Scientist: The target is Mrp8p from Geotrichum candidum: MSDVTIESLQKQVDFLTLQVQKNTQTLLKTGQKVLEHEVNYEKAKLQGGNPRTTRAAADADDKEDEPVKGEDLVELVTELQTQLDLLDARSIRRSANAFKTNDGDYIAPLPNNEGEIPGVVAAEDDDNTSAEADGFPATLGQLKSLSDAAIERWLRYYELLPPDEAELKELFGEEVVNSTSSEVREAVAAVIEKPPLSKQELDAQFDDLARFLGLRVRRSPSAW

The starting minibinder is: SSRFRRLFRFLKRLKRLFKEFVKNGGVDNEEDIIEFIKRIIRKLKRYARENGGDDDDSIIIALLMILFLKRIIKILFELFRRRHQ

Predicted complex (target, then binder):
Amino acid sequence: MSDVTIESLQKQVDFLTLQVQKNTQTLLKTGQKVLEHEVNYEKAKLQGGNPRTTRAAADADDKEDEPVKGEDLVELVTELQTQLDLLDARSIRRSANAFKTNDGDYIAPLPNNEGEIPGVVAAEDDDNTSAEADGFPATLGQLKSLSDAAIERWLRYYELLPPDEAELKELFGEEVVNSTSSEVREAVAAVIEKPPLSKQELDAQFDDLARFLGLRVRRSPSAW
Amino acid sequence: SSRFRRLFRFLKRLKRLFKEFVKNGGVDNEEDIIEFIKRIIRKLKRYARENGGDDDDSIIIALLMILFLKRIIKILFELFRRRHQ
Repeated sequence: MSDVTIESLQKQVDFLTLQVQKNTQTLLKTGQKVLEHEVNYEKAKLQGGNPRTTRAAADADDKEDEPVKGEDLVELVTELQTQLDLLDARSIRRSANAFKTNDGDYIAPLPNNEGEIPGVVAAEDDDNTSAEADGFPATLGQLKSLSDAAIERWLRYYELLPPDEAELKELFGEEVVNSTSSEVREAVAAVIEKPPLSKQELDAQFDDLARFLGLRVRRSPSAW
Repeated sequence: SSRFRRLFRFLKRLKRLFKEFVKNGGVDNEEDIIEFIKRIIRKLKRYARENGGDDDDSIIIALLMILFLKRIIKILFELFRRRHQ
């Protein structure tokens, strides 16, 4: 129906850029001072000392006066270009999958948010990711036969579920689980709390994965 | 809530930038590390402006962003030290 063009995205970016200036700055000012303190602390450790003079000079230069630089605009355009490429790649594959109806039909994997396409990629050879990744199901029948655990793994691969504890530790470090801050503990508890899933909830997870892939198959009896 | 899901997606994208910076040899030069950290701070500030509020969730979001940045800074300078011992 509607096509996303580079020009329309640029206009949206310009509009959002003007609106960003209206954010409440108070909460982030506190965070910015903590972040700048951390940078100055680490820099002082590299210089092998405890130079209060260096830290004081960095703190004195605290006022925000920088205009938007051209390299910030280049970064924004590059990020938008990456998202456009991802959307295009996903749309083509979803369109191909929409016609798959037979269990023997081959289905197309979609790229994840990093642009990786699962399956024939030699993922075991790359980094510290443990265990070889299970391949993406090659046929519609294999997709229909995925276990509940496999469905959850694919949903996490595509970032369609909230993060689990391992993902939180990867982003924030192990201390996030043992934090002394009640606010951090509450945020962690709210995110990683997973009650046991009912049969209906598990079927809805399969339906979410199939819908994301552009496939028409469903496990829920009332689903569209 | 959906605000926390958006924050986590955003932080994962920043982590991809961090991985590429390290892969491309960015940790060889202290000045490049500091400039990368400044770029991450600018992205965090922009996110806070676009998604900000004055409720309790906004405080938690700010805390999580601070924790993320502390971890990134720690890793970057530790990698720099290892390459220069």

Colleague: All the structures and outcomes here are computed predictions, and none is a measurement.

Scientist: What does Ile66Val do in the binder's third helix?

Colleague: Predicted binding is essentially unchanged. Valine is one carbon smaller but still rests against target Gly31, although the pose shifts. The starting design remains the parent, the best design so far, on which each edit is made.

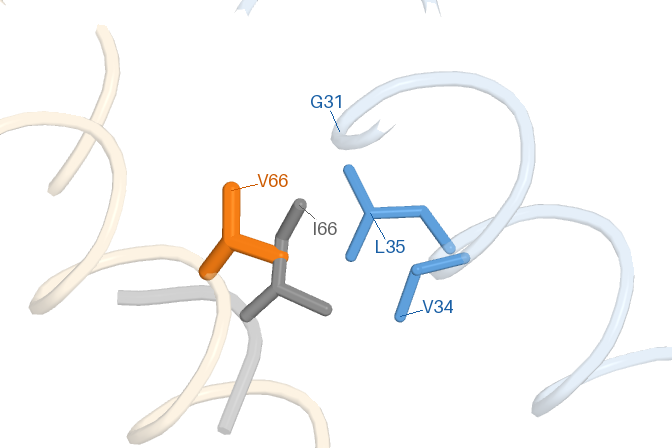
Ile66Val beside target Gly31, Val34 and Leu35, with the old side chain gray, the new one orange and target residues blue. These views use one predicted model apiece and draw its polar contacts as dashes; the text counts only contacts that most of the models share.

Scientist: And Gly53His, in a binder loop?

Colleague: This mutant ranks about level with the parent and is not kept. Glycine only grazes target Thr24, and in the shifted pose histidine finds no lasting partner.

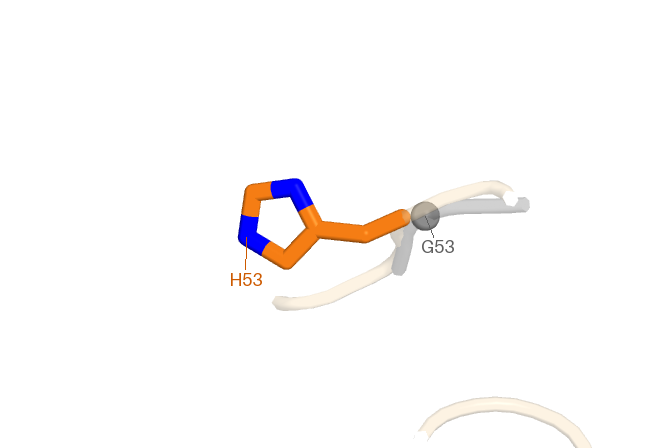
Gly53His, with the old binder overlaid on the new pose and no target residue near enough to draw.

Scientist: What about Ile73Val, in the third helix?

Colleague: Predicted affinity is about the same, so the parent stays. Either side chain lies against target Val39. Elsewhere, binder Lys45 gains a salt bridge to target Asp65, with no evident benefit.

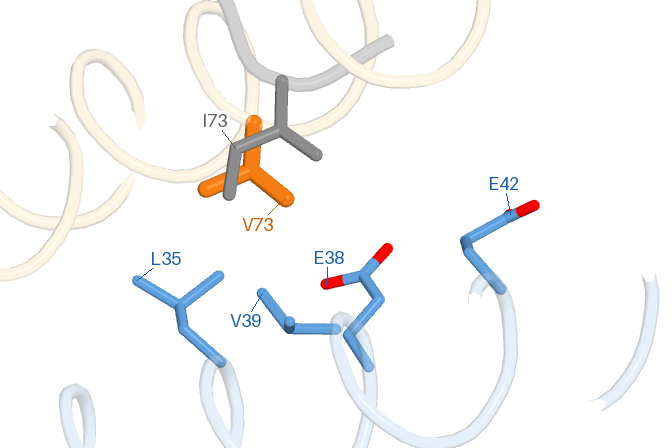
Ile73Val among target Leu35, Glu38, Val39 and Glu42.

Scientist: How does Arg71Pro fare in that helix?

Colleague: It ranks worse and is dropped. Arginine leans on target Phe172 and Gly173, whereas the mutant cannot be placed reliably. Proline lacks the backbone NH that a helix uses for hydrogen bonding, so it may distort the helix as well as remove those contacts.

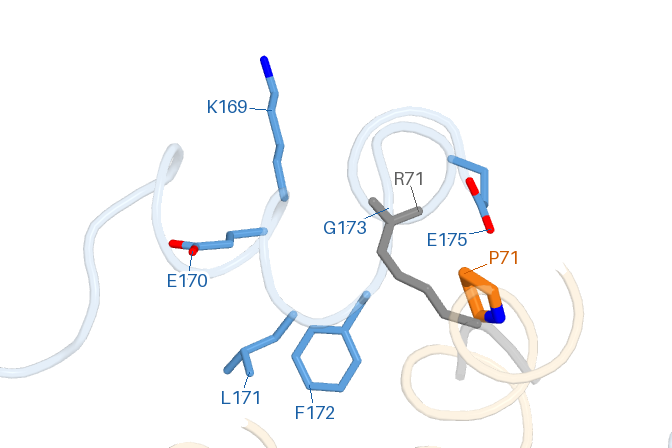
Arg71Pro overlaid on the earlier pose, near target Leu171, Phe172 and Gly173.

Scientist: And Arg49Ser, in the second helix?

Colleague: Predicted binding hardly changes, and the parent stands. Arginine only brushes target Gln25 and Glu64, so there seems little to lose when serine makes no stable contact. Binder Glu35 also picks up a salt bridge to target Lys69.

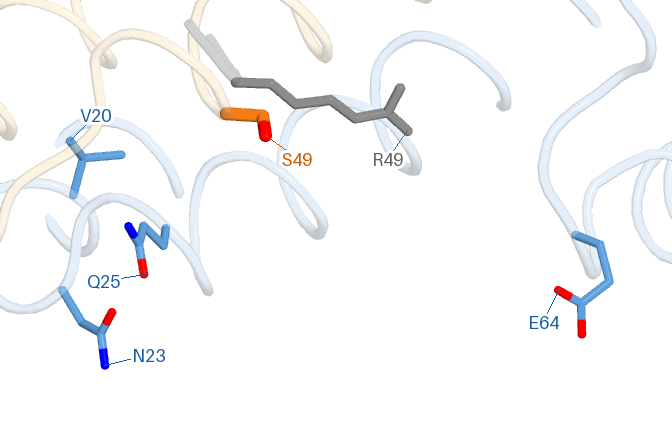
Arg49Ser with target Val20, Asn23, Gln25 and Glu64.

Scientist: What happens with Arg5Phe, in the first helix?

Colleague: Predicted binding is improved, and this mutant becomes the parent. Arginine scarcely reaches target Leu160, while phenylalanine settles against Pro162 in the same target loop. Aromatic rings stack well on proline, so this nonpolar stretch probably suits a ring better than a charged group.

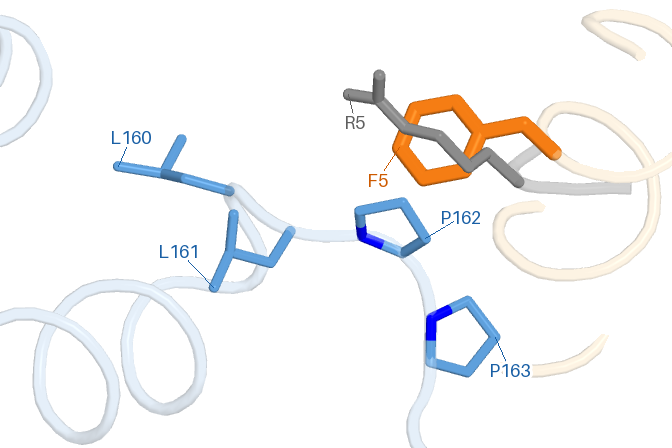
Arg5Phe beside target Leu160, Leu161, Pro162 and Pro163.

Scientist: With binder Phe5 in place, what does Phe68Leu do in the third helix?

Colleague: Predicted affinity is lower, so phenylalanine stays. Its ring covers target Leu171 and Phe172. Leucine may be too small or differently shaped for that patch, but the mutant has no dependable pose to confirm this.

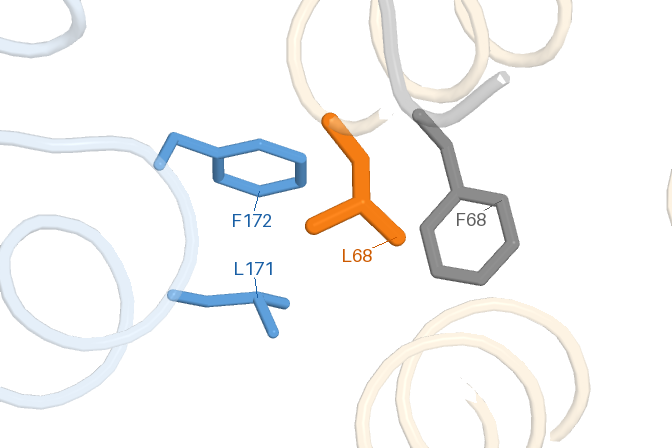
Phe68Leu with target Leu171 and Phe172.

Scientist: And Ile59Gln, earlier in that helix?

Colleague: It ranks much like the parent and is not carried forward. Isoleucine skims target Thr24 and Leu27, and glutamine skims target Gln21. Such a peripheral position appears to tolerate either polarity.

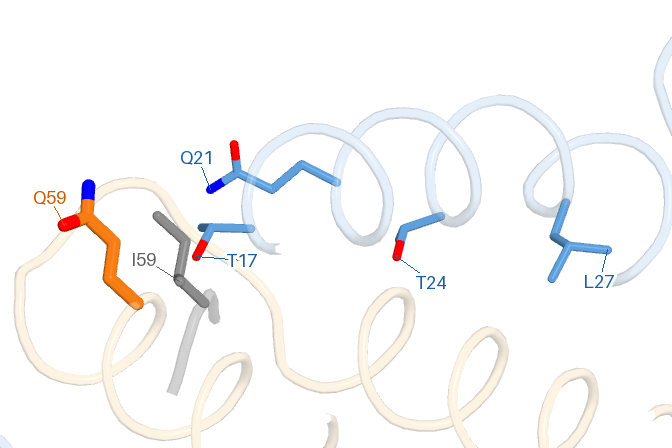
Ile59Gln near target Thr17, Gln21, Thr24 and Leu27.

Scientist: What about Lys15Gly, in the first helix?

Colleague: Predicted binding is reduced, and the edit is discarded. Lysine lies along target Glu170, forming a salt bridge with its side chain and a hydrogen bond to its backbone. Glycine keeps none of this, which likely explains the loss, and its flexibility may also weaken the helix.

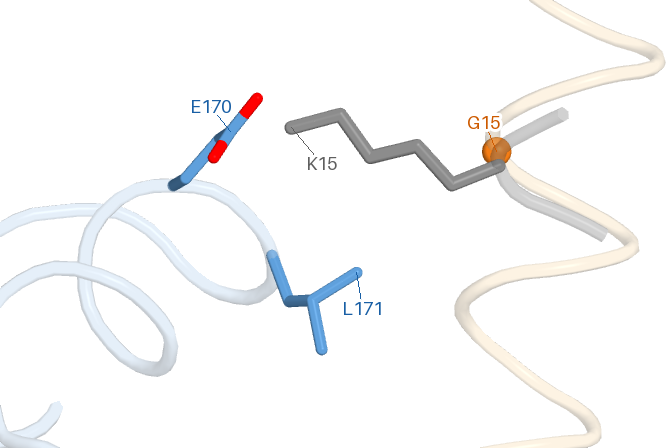
Lys15Gly beside target Glu170 and Leu171.

Scientist: How does Phe80Leu do, late in the third helix?

Colleague: Predicted affinity is roughly unchanged, and the parent is retained. Phenylalanine meets target Leu46, while leucine has no consistent contact. The pose moves and binder Lys12 comes against target Glu159, so the lost contact may be either minor or offset.

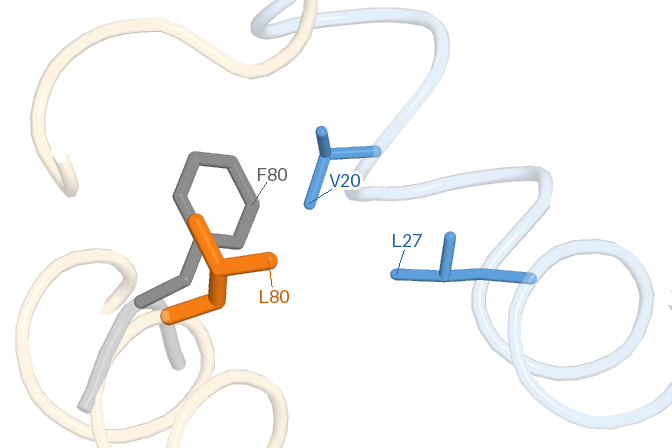
Phe80Leu with target Val20 and Leu27, the old binder overlaid on the new pose.

Scientist: And Leu69Ala, in the middle of that helix?

Colleague: The mutant ranks about the same and is not adopted. Alanine still reaches target Leu35, as leucine does. The pose shifts, bringing binder Lys12, Ala48 and Ile73 against target Glu159, Leu28 and Glu38, respectively, which may compensate for the smaller side chain.

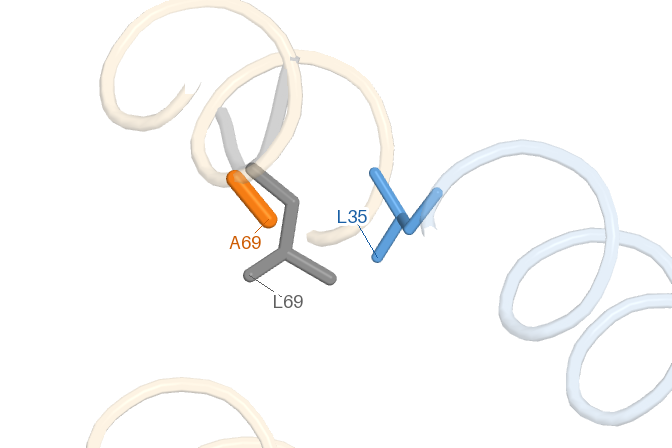
Leu69Ala beside target Leu35.

Scientist: What does Lys12Arg do in the first helix?

Colleague: Predicted affinity is much higher, making this the new parent. Lysine forms a salt bridge with target Glu167 and touches target Leu171. Arginine keeps the bridge, lies against target Glu159 instead of Leu171, and hydrogen bonds to the backbone of target Leu161. Its broad guanidinium group can donate hydrogen bonds in several directions, which plausibly lets it hold the target's loop and helix together.

The pose shifts too. Binder Phe4, Leu63 and Leu64 gain contacts with target Ala190, Glu183 and Ala187, respectively, while binder Arg71 loses its hydrogen bond to the backbone of target Glu170. The benefit may therefore extend beyond the edited position.

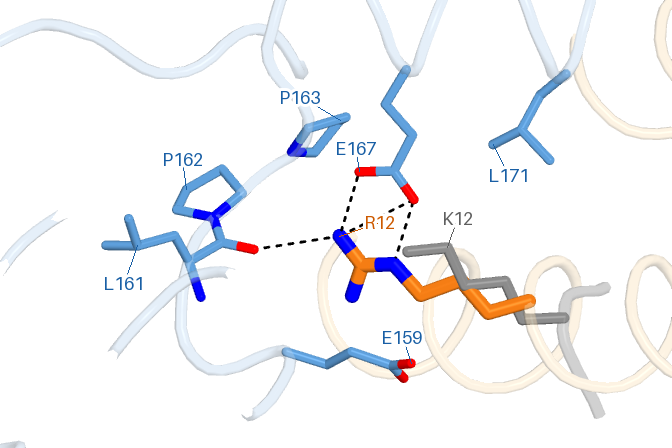
Lys12Arg among target Glu159, Leu161, Glu167 and Leu171.

Scientist: On that parent, what about Leu64Met in the third helix?

Colleague: Predicted binding is effectively unchanged, so leucine stays. Both side chains nestle against target Phe172 and Ala187, suggesting that either medium-sized hydrophobic residue serves.

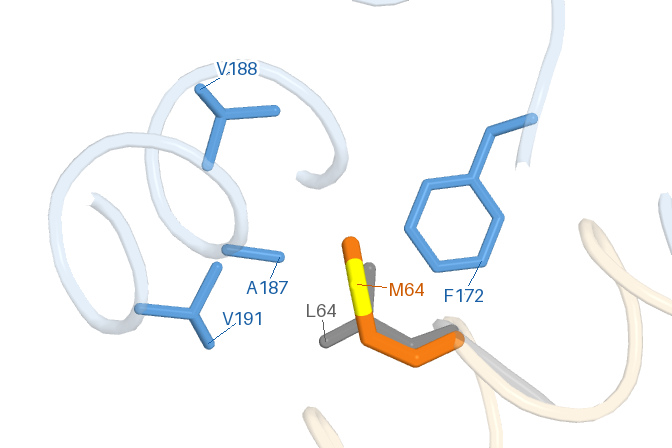
Leu64Met with target Phe172, Ala187, Val188 and Val191.

Scientist: How does Ile73Val fare with binder Phe5 and Arg12 present?

Colleague: It ranks far worse and is rejected. In this parent, isoleucine only grazes target Gln10 and Val13, and valine holds no steady contact. That small difference does not explain so large a drop. The pose also moves, parting binder Phe4 from target Ala190 and breaking the salt bridge between binder Lys19 and target Glu170. Since the same edit is neutral in the starting design, its cost seems to depend on the pose.

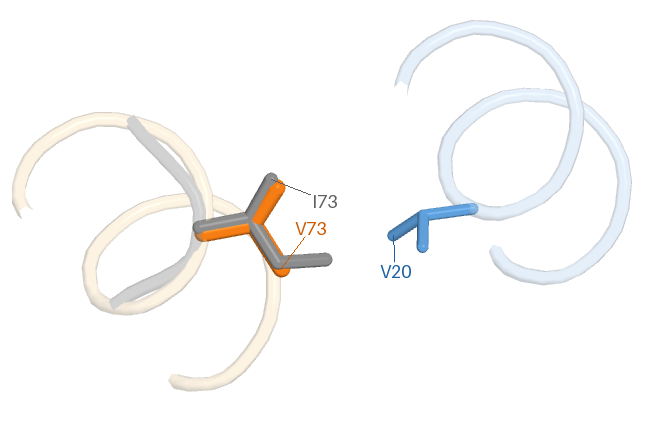
Ile73Val near target Val20, with the old binder overlaid on the new pose.

Scientist: And Leu69Ala on this same parent?

Colleague: Predicted binding is reduced, so leucine is kept. Here it sits on target Val13, whereas alanine meets target Leu35 in a shifted pose. Binder Phe4, Phe5 and Lys15 lose their respective packing with target Ala190, Leu160 and Leu171. New contacts, including a salt bridge from binder Lys19 to target Glu114, apparently fall short of compensating. Leucine's bulk may matter when it faces Val13, though it is dispensable in the earlier parent, where it faces Leu35.

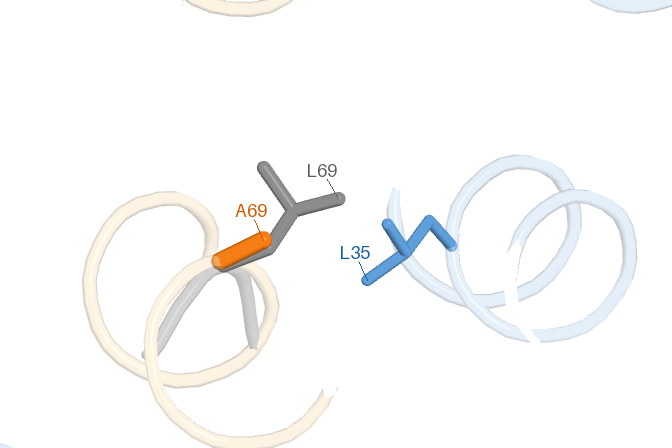
Leu69Ala near target Leu35, with the old binder overlaid on the new pose.

Scientist: Which design is best overall?

Colleague: Arg5Phe/Lys12Arg, which ranks far better than the start and has a confidently predicted interface. Its sequence is: SSRFFRLFRFLRRLKRLFKEFVKNGGVDNEEDIIEFIKRIIRKLKRYARENGGDDDDSIIIALLMILFLKRIIKILFELFRRRHQ

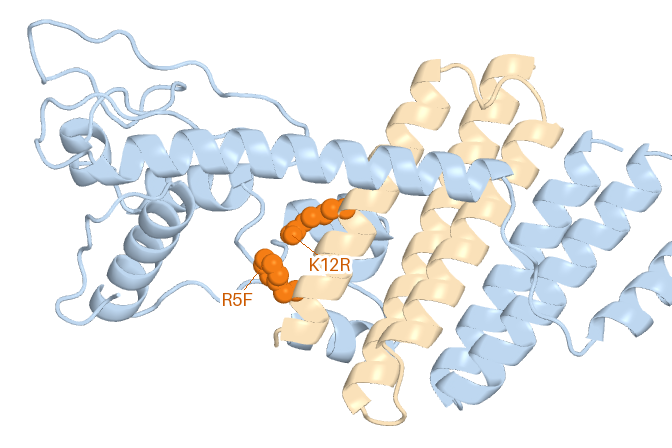
The whole final complex, with the target pale blue, the binder pale orange and the Arg5Phe/Lys12Arg side chains as orange spheres.

Scientist: So what does this target want from a binder?

Colleague: The predictions favor hydrophobic cover for target Leu171 and Phe172, supplied by binder Phe8, Leu11, Leu64, Leu67 and Phe68. Of these, only positions 64 and 68 are tested: the former accepts methionine, while the latter prefers phenylalanine to leucine. They also favor an aromatic ring at binder position 5, beside the target loop containing Leu160 and Pro162.

The acidic residues bordering this patch suit long, positive side chains, with binder Arg12 reaching target Glu167 and the loop backbone, and binder Lys15 pairing with target Glu170.

Avoid glycine at binder position 15 and proline at 71. In the final pose, keep binder Leu69 and Ile73 as well, near the target's N-terminal helix. Edits at lightly engaged binder positions 49, 53 and 59 bring no predicted gain, and a smaller side chain that is tolerated in one pose needs checking again once the pose changes.